Designing a minibinder against a DUF4157 domain-containing protein

The target is a DUF4157 domain-containing protein from Actinomycetes, possibly a single domain of it: MDDVRPIGGGRLTAPQQLRRLGNWANLSTPVGLLIARIGRADVQRGPRGLVLADGYRLGFPIAGAFTVGNVVITARSWPDLLATSPNLLRHEERHSWQYLACLGLPFFGLYAAAMGWSWLRTGDLARANVFERAAGLADGGYL

The starting design is a 93-residue minibinder: NKKEYKKLKKEYYKKKIKMFMSFLKDLLKIIKSYFKFVFDFYKNDSSPKNKLKALYEFVKKLLKKIQKLMKKFNKYNKKLQKLKKIIKRLEKE

The predicted pose of the binder on its target:
Amino acid sequence: MDDVRPIGGGRLTAPQQLRRLGNWANLSTPVGLLIARIGRADVQRGPRGLVLADGYRLGFPIAGAFTVGNVVITARSWPDLLATSPNLLRHEERHSWQYLACLGLPFFGLYAAAMGWSWLRTGDLARANVFERAAGLADGGYL
Amino acid sequence: NKKEYKKLKKEYYKKKIKMFMSFLKDLLKIIKSYFKFVFDFYKNDSSPKNKLKALYEFVKKLLKKIQKLMKKFNKYNKKLQKLKKIIKRLEKE
């Protein structure tokens, strides 16, 4: 396991540094990196302590982008997405905070429970999902 | 006819709740597995190479469990949608 990743210029705020270190320690970021590698994505350093992975080749899990720890993964191109959908990365960054708050991958379980609750209430997996509403439904392409 | 409508509607909601509860049970198993893995990951004296291998195998298992869970959910949801269509038809009478 390699947790010694270069971070640009000491520009992280204290909460952002806590998020980065916390998601490494709870193993969600290492899991995200391994998912990206299994999907043969190209990994690069992102803003605010995030890690960006694009060119993800597995069909599951898939949306426009998805987040595991501090790793944000897309089948598309991050340069293209940042140019055309600049709020998408901010939406996925909110999930990185949710991973920290939920002590890592238990966030996935809580997210899935919220998805099931949304389905139970509305028939839609996202519209009443508290985690997606908190991350901005429009920013994530759910509207 | 009205009796059948009430029966099918009751069956629909009973199955929907049962499906949700089964989904939660499966999620709890995954969450328990994750906490046990994290605890063991830090407790074990194994080499860094063996820890990386264990993490890789955990990720592979996790992806398969998630895929299986979603496939199960989608299968049940299709059955519920068929029942819902019948209920809607009877409702219009």

The site is mostly helical and hydrophobic. Binder helix 1 follows the target from L105 and P106, across the small residues G109, A112, A113 and G116, to W119 and L120. Binder helix 2 covers the target's V31, L34, I35, I38 and loop residue F60, and also reaches W119.

All structures and outcomes here come from comparing computed models, not from measurement. Each step mutates the template, meaning the best design so far.

1. I66->A and N77->R, both in helix 2, make predicted binding much stronger. Alanine keeps the isoleucine's contacts with target F60 and F108, while arginine trades a hydrogen bond to target W119 for packing against W119 and L125. Less crowding at 66 and a longer reach at 77 are both plausible causes. The pair enters the template.

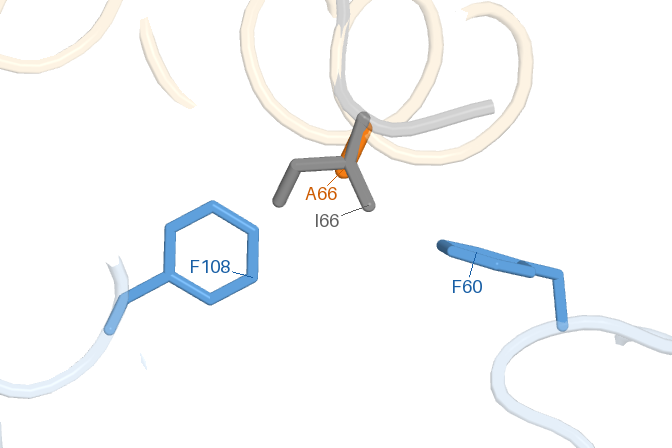
I66->A beside target F60 and F108, with the old side chain gray, the new one orange and target residues blue. Each close-up shows one of several predicted models, with close polar atoms joined by dashes; the text counts only contacts that most of the models share.

2. F37->S and Y42->R leave predicted affinity about the same. Neither residue at 37 has a steady contact. Arginine at 42 gives up the tyrosine's hydrogen bond to the target A25 backbone and its packing on target L27, and nearby contacts fade too. This end of helix 1 seems forgiving, but the template stays as it is.

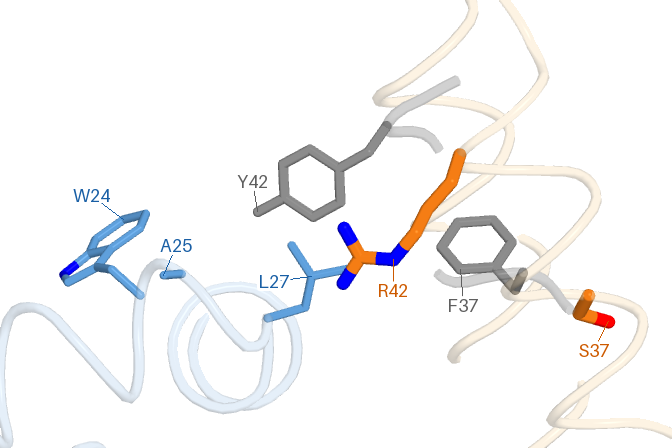
Y42->R and F37->S, shown with target W24, A25 and L27.

3. With F23->W and F73->W, predicted binding is essentially unchanged. Tryptophan at 23 hydrogen bonds to the target A112 backbone, and the one at 73 adds target M115 and G116 to its contacts with W119 and L125. There appears to be room for larger rings, yet the added contacts bring no clear gain, and neither mutation is kept.

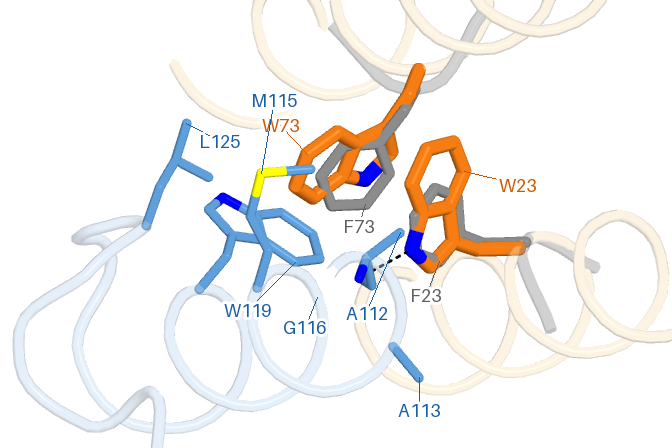
F73->W and F23->W among target A112, M115, G116, W119 and L125.

4. K16->L and F23->T give lower predicted affinity. The lysine lies against target W119 and L120 and hydrogen bonds to the L120 backbone, whereas leucine retains only the packing on L120. Threonine loses the phenylalanine's hold on target A112 and G116, probably because it is too short. Either loss could matter, and both mutations are dropped.

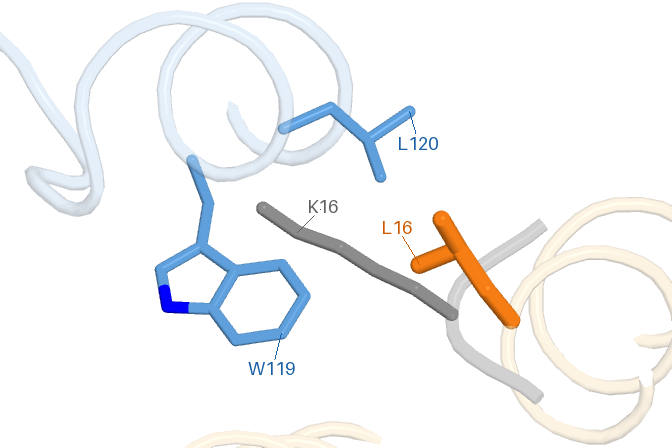
K16->L near target W119 and L120.

5. After K16->Y and L24->W, predicted binding is weaker. Tyrosine bonds to the backbone of target G116 instead of L120, and tryptophan reaches target G109 as well as A113. Meanwhile binder M19 loses target W119, and binder F20 loses target W117 and L120. The new rings may be displacing their neighbors. The template is retained.

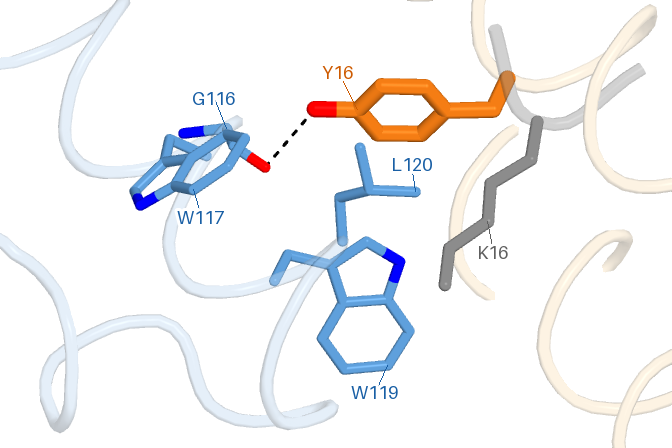
K16->Y with target G116, W117, W119 and L120.

6. K16->R and M70->N make little difference to predicted affinity. Arginine, like lysine a long chain ending in a hydrogen bond donor, reproduces the contacts with target W119 and L120. Asparagine at 70 still touches target F60 but no longer M115. Both appear tolerated, and neither is carried forward.

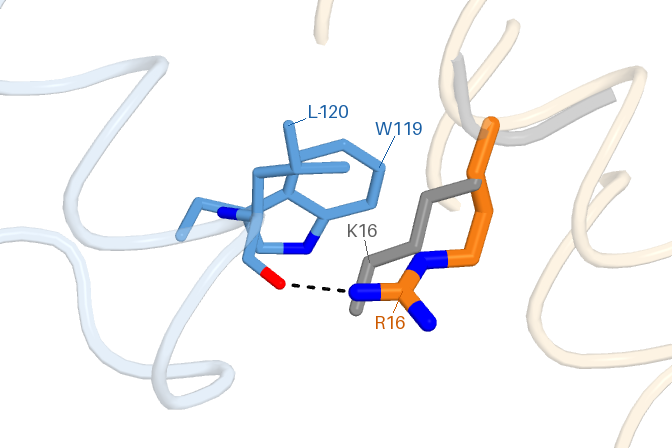
K16->R next to target W119 and L120.

7. M19->I and L62->F yield stronger predicted binding. Isoleucine rests on target W119 as methionine did. At 62, a leucine that only grazes target L105 becomes a ring that packs against target F108. This aromatic pairing is an appealing explanation, although its effect cannot be separated from that of the change at 19. Both join the template.

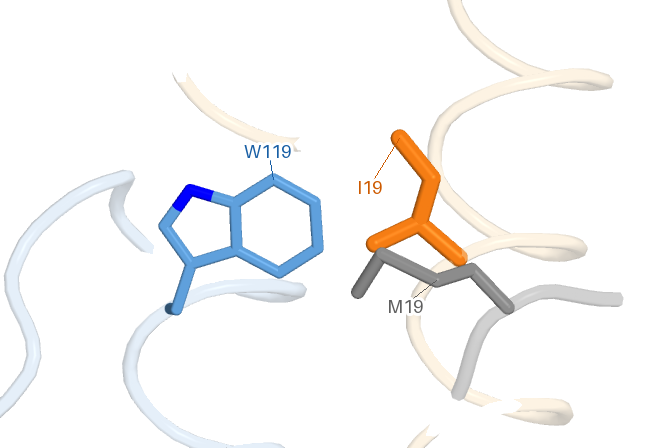
M19->I beside target W119.

8. With L27->N and Y34->I in the binder, predicted affinity is higher. The leucine lies across target G109, A112 and A113, while asparagine hydrogen bonds to the G109 backbone. Glycine has no side chain, which leaves its backbone accessible to a small polar group. Isoleucine at 34 keeps target L105 and adds F108, a natural hydrophobic match. The two mutations are adopted together.

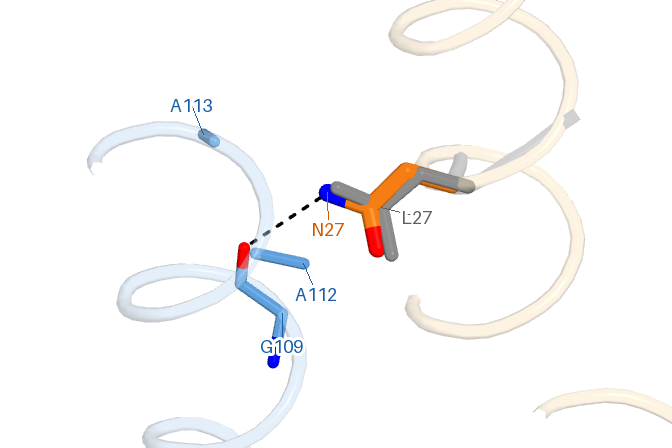
Binder L27->N with target G109, A112 and A113.

9. N27->R and A66->L make predicted binding much weaker. Arginine abandons the hydrogen bond to target G109 and lies on A112, while leucine touches target F60 just as alanine does. Binder L24 and I34 also lose target A113 and F108, respectively. Extra bulk may hold the helices off the surface, which would agree with step 1 at position 66. The pair is discarded.

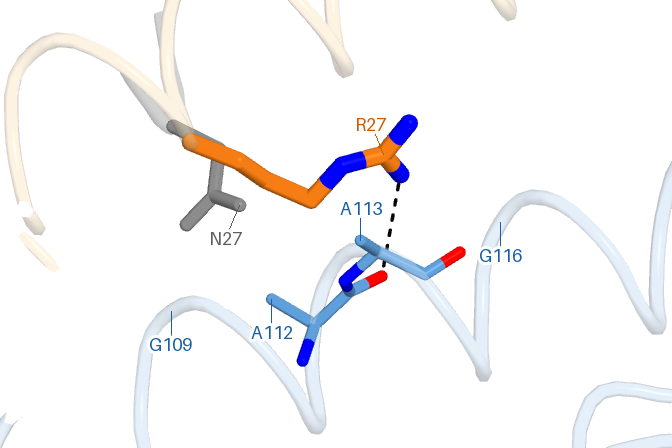
N27->R near target G109, A112, A113 and G116.

10. K16->Q and N27->H leave predicted affinity roughly level. Glutamine still lies against target W119 and L120, and histidine packs against target F108, G109 and A112. Neither retains its predecessor's backbone hydrogen bond, so those bonds appear replaceable, perhaps by new packing. The template does not change.

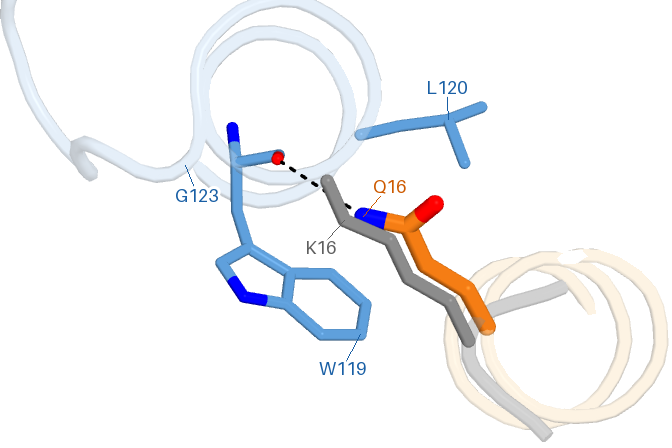
K16->Q alongside target W119, L120 and G123.

11. L24->M, I31->Q, V38->M and Q67->S together give higher predicted affinity. Where isoleucine simply touches target G109, glutamine at 31 packs against P106 and G109 and hydrogen bonds to their backbones. Methionine at 38 settles on target L105 and P106, a surface the shorter valine hardly reaches. Positions 24 and 67 keep their target partners, A113 and F60. No single mutation can be credited, and all four pass into the template.

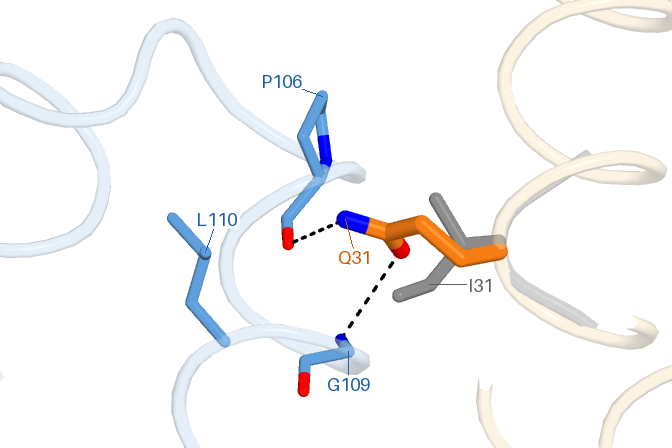
I31->Q beside target P106, G109 and L110.

12. With F62->M and L80->R, predicted binding is weaker. The original residues rest on target F108 and W119, respectively, and neither replacement finds a steady partner. Binder R77 also lets go of target W119 and L125, possibly because a second positive charge now sits one helical turn away. Lost packing is the likely cost, and the mutations are set aside.

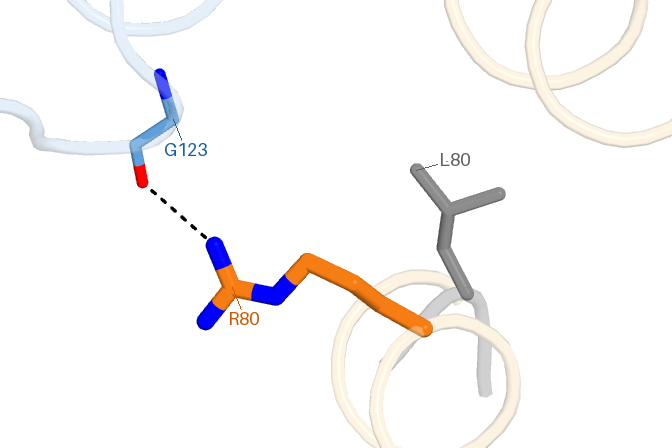
L80->R with target G123, the old binder being superimposed on the new pose.

13. F20->M and V59->Y result in lower predicted affinity. Methionine touches the same target residues as the ring it replaces: G116, W117 and L120. Tyrosine leaves the valine's partners, target V31 and L34, and lies on I35 and I38, which binder L63 then loses. This suggests that tyrosine is too large here, though removing the ring at 20 may also hurt. Neither is kept.

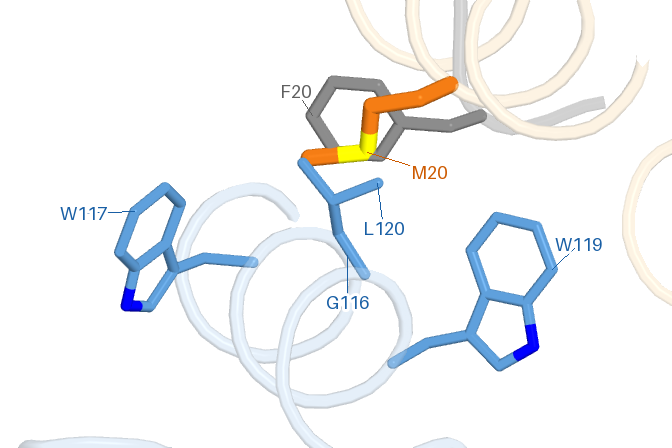
F20->M among target G116, W117, W119 and L120.

14. After F35->V and R77->W, predicted binding is about as strong as before. Valine loses contact with target P106, while tryptophan covers target W119 and L125 as arginine does. Position 77 may therefore depend more on reach and packing surface than on charge. The template stands.

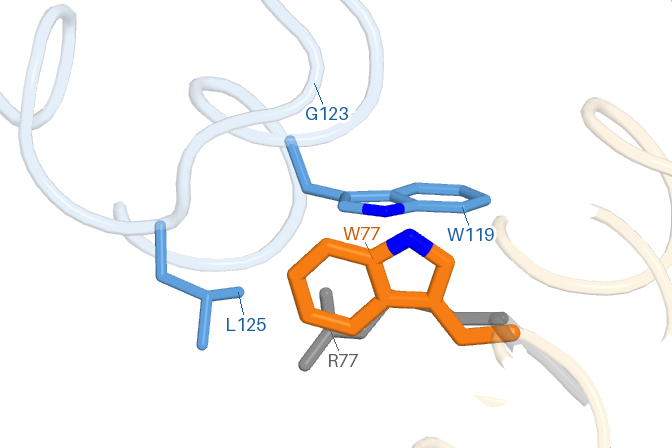
R77->W near target W119, G123 and L125.

15. Q31->T and S67->K hardly move predicted affinity. Threonine only brushes target G109, giving up the glutamine's backbone hydrogen bonds, and lysine keeps the contact with target F60. The contacts do not explain why this loss is tolerated, which cautions against crediting step 11 to glutamine alone. Neither mutation is adopted.

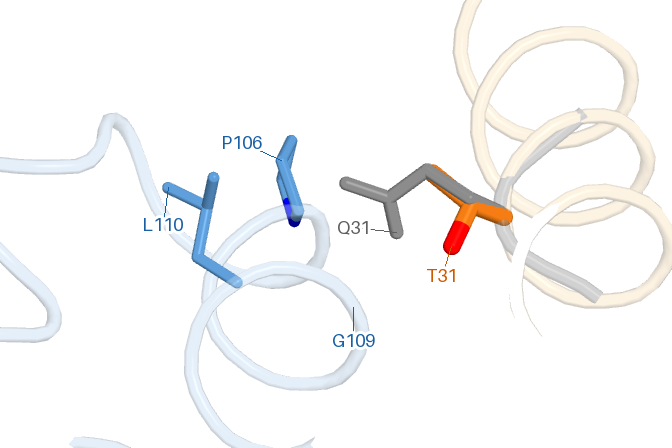
Q31->T with target P106, G109 and L110.

16. With M38->N and Y56->W in the binder, predicted binding stays comparable. Asparagine only skims target L105 and P106, where methionine packs, but binder F37 and F58 gain contact with L105. Tryptophan keeps target L34 and I38 and adds R37. Gains and losses may cancel, and the template is unchanged.

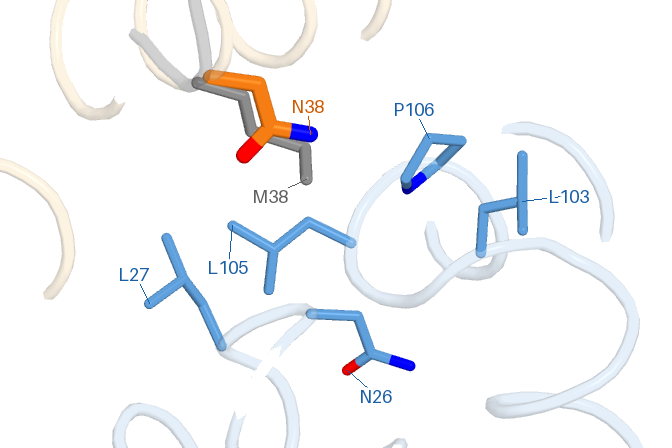
M38->N near target N26, L27, L103, L105 and P106.

17. Q31->E and F35->I give similar predicted affinity. Glutamate stays against target P106 and G109, with a modelled hydrogen bond only to the G109 backbone. Isoleucine scarcely reaches target P106, suggesting, as in step 14, that the ring at 35 is dispensable. The pair is not carried forward.

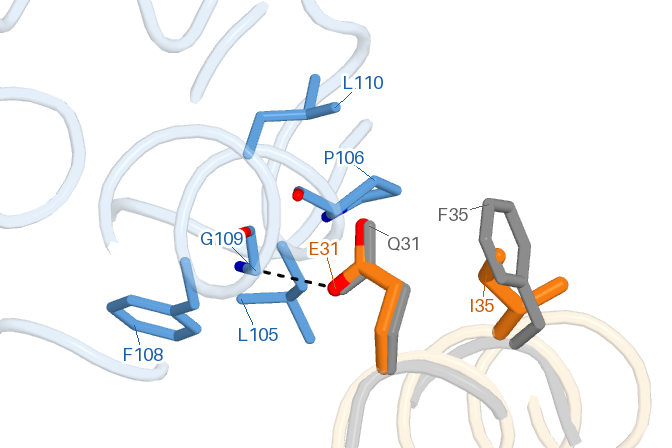
Q31->E and F35->I with target L105, P106, F108, G109 and L110.

18. M24->Q, M38->L, F62->I and L63->Y leave predicted binding about the same. Glutamine adds a hydrogen bond to the target A113 backbone, and leucine preserves the packing on target L105 and P106. Isoleucine loses target F108, while tyrosine leaves target I35 and I38 to lie on L58 and F60, bonding to the F60 backbone. The new bonds may offset the lost packing. The template is retained.

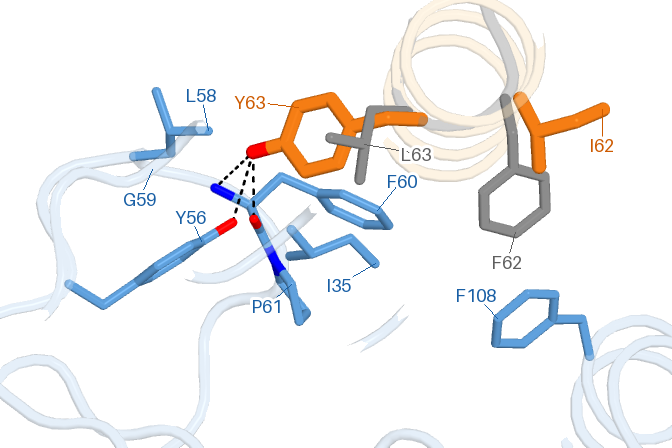
L63->Y and F62->I among target I35, L58, F60 and F108.

The best design overall is the template from step 11, carrying the mutations of steps 1, 7, 8 and 11. Its predicted binding is much stronger than that of the start, and its interface is modelled with confidence.

Its sequence is: NKKEYKKLKKEYYKKKIKIFMSFMKDNLKIQKSIFKFMFDFYKNDSSPKNKLKALYEFVKKFLKKASKLMKKFNKYRKKLQKLKKIIKRLEKE

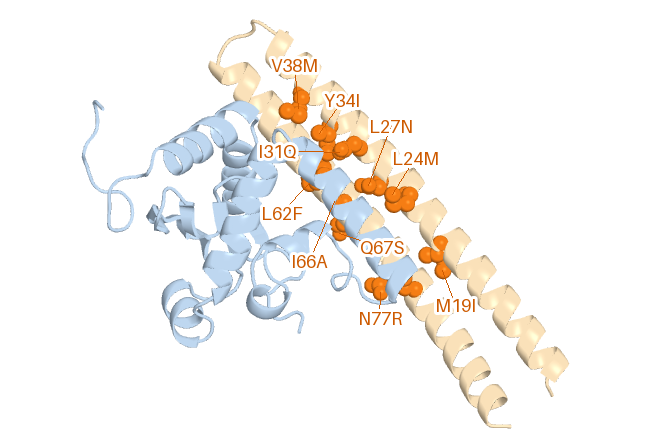
The whole final complex, with the target pale blue, the binder pale orange and side chains that differ from the start as orange spheres.

The predictions favor a broad hydrophobic face with a few polar groups directed at exposed target backbone. Because mutations arrive in groups, the preference at each position is an inference. Around target W119, L120 and L125, the favored binder has a long polar residue at 16 (K, R or Q), hydrophobic residues at 19 and 80, aromatic rings at 20, 23 and 73, and a large side chain at 77 (R or W).

Along target L105 to G109, the predictions favor N or H at binder position 27 and I at 34. Binder Q31 and M38 fit well there but appear replaceable. On helix 2, compact V59 and its neighbors L55, Y56 and L63 cover the target patch from V31 to I38. Binder F62 meets target F108, and a small residue at 66 suits target F60.

The changes to avoid are those that accompany weaker predicted binding: R at 27, bulk at 59 or 66, W at 24, L or Y at 16, loss of the ring at 20 or 23, and R at 80. Removing the ring at 62 also looks risky unless other contacts compensate.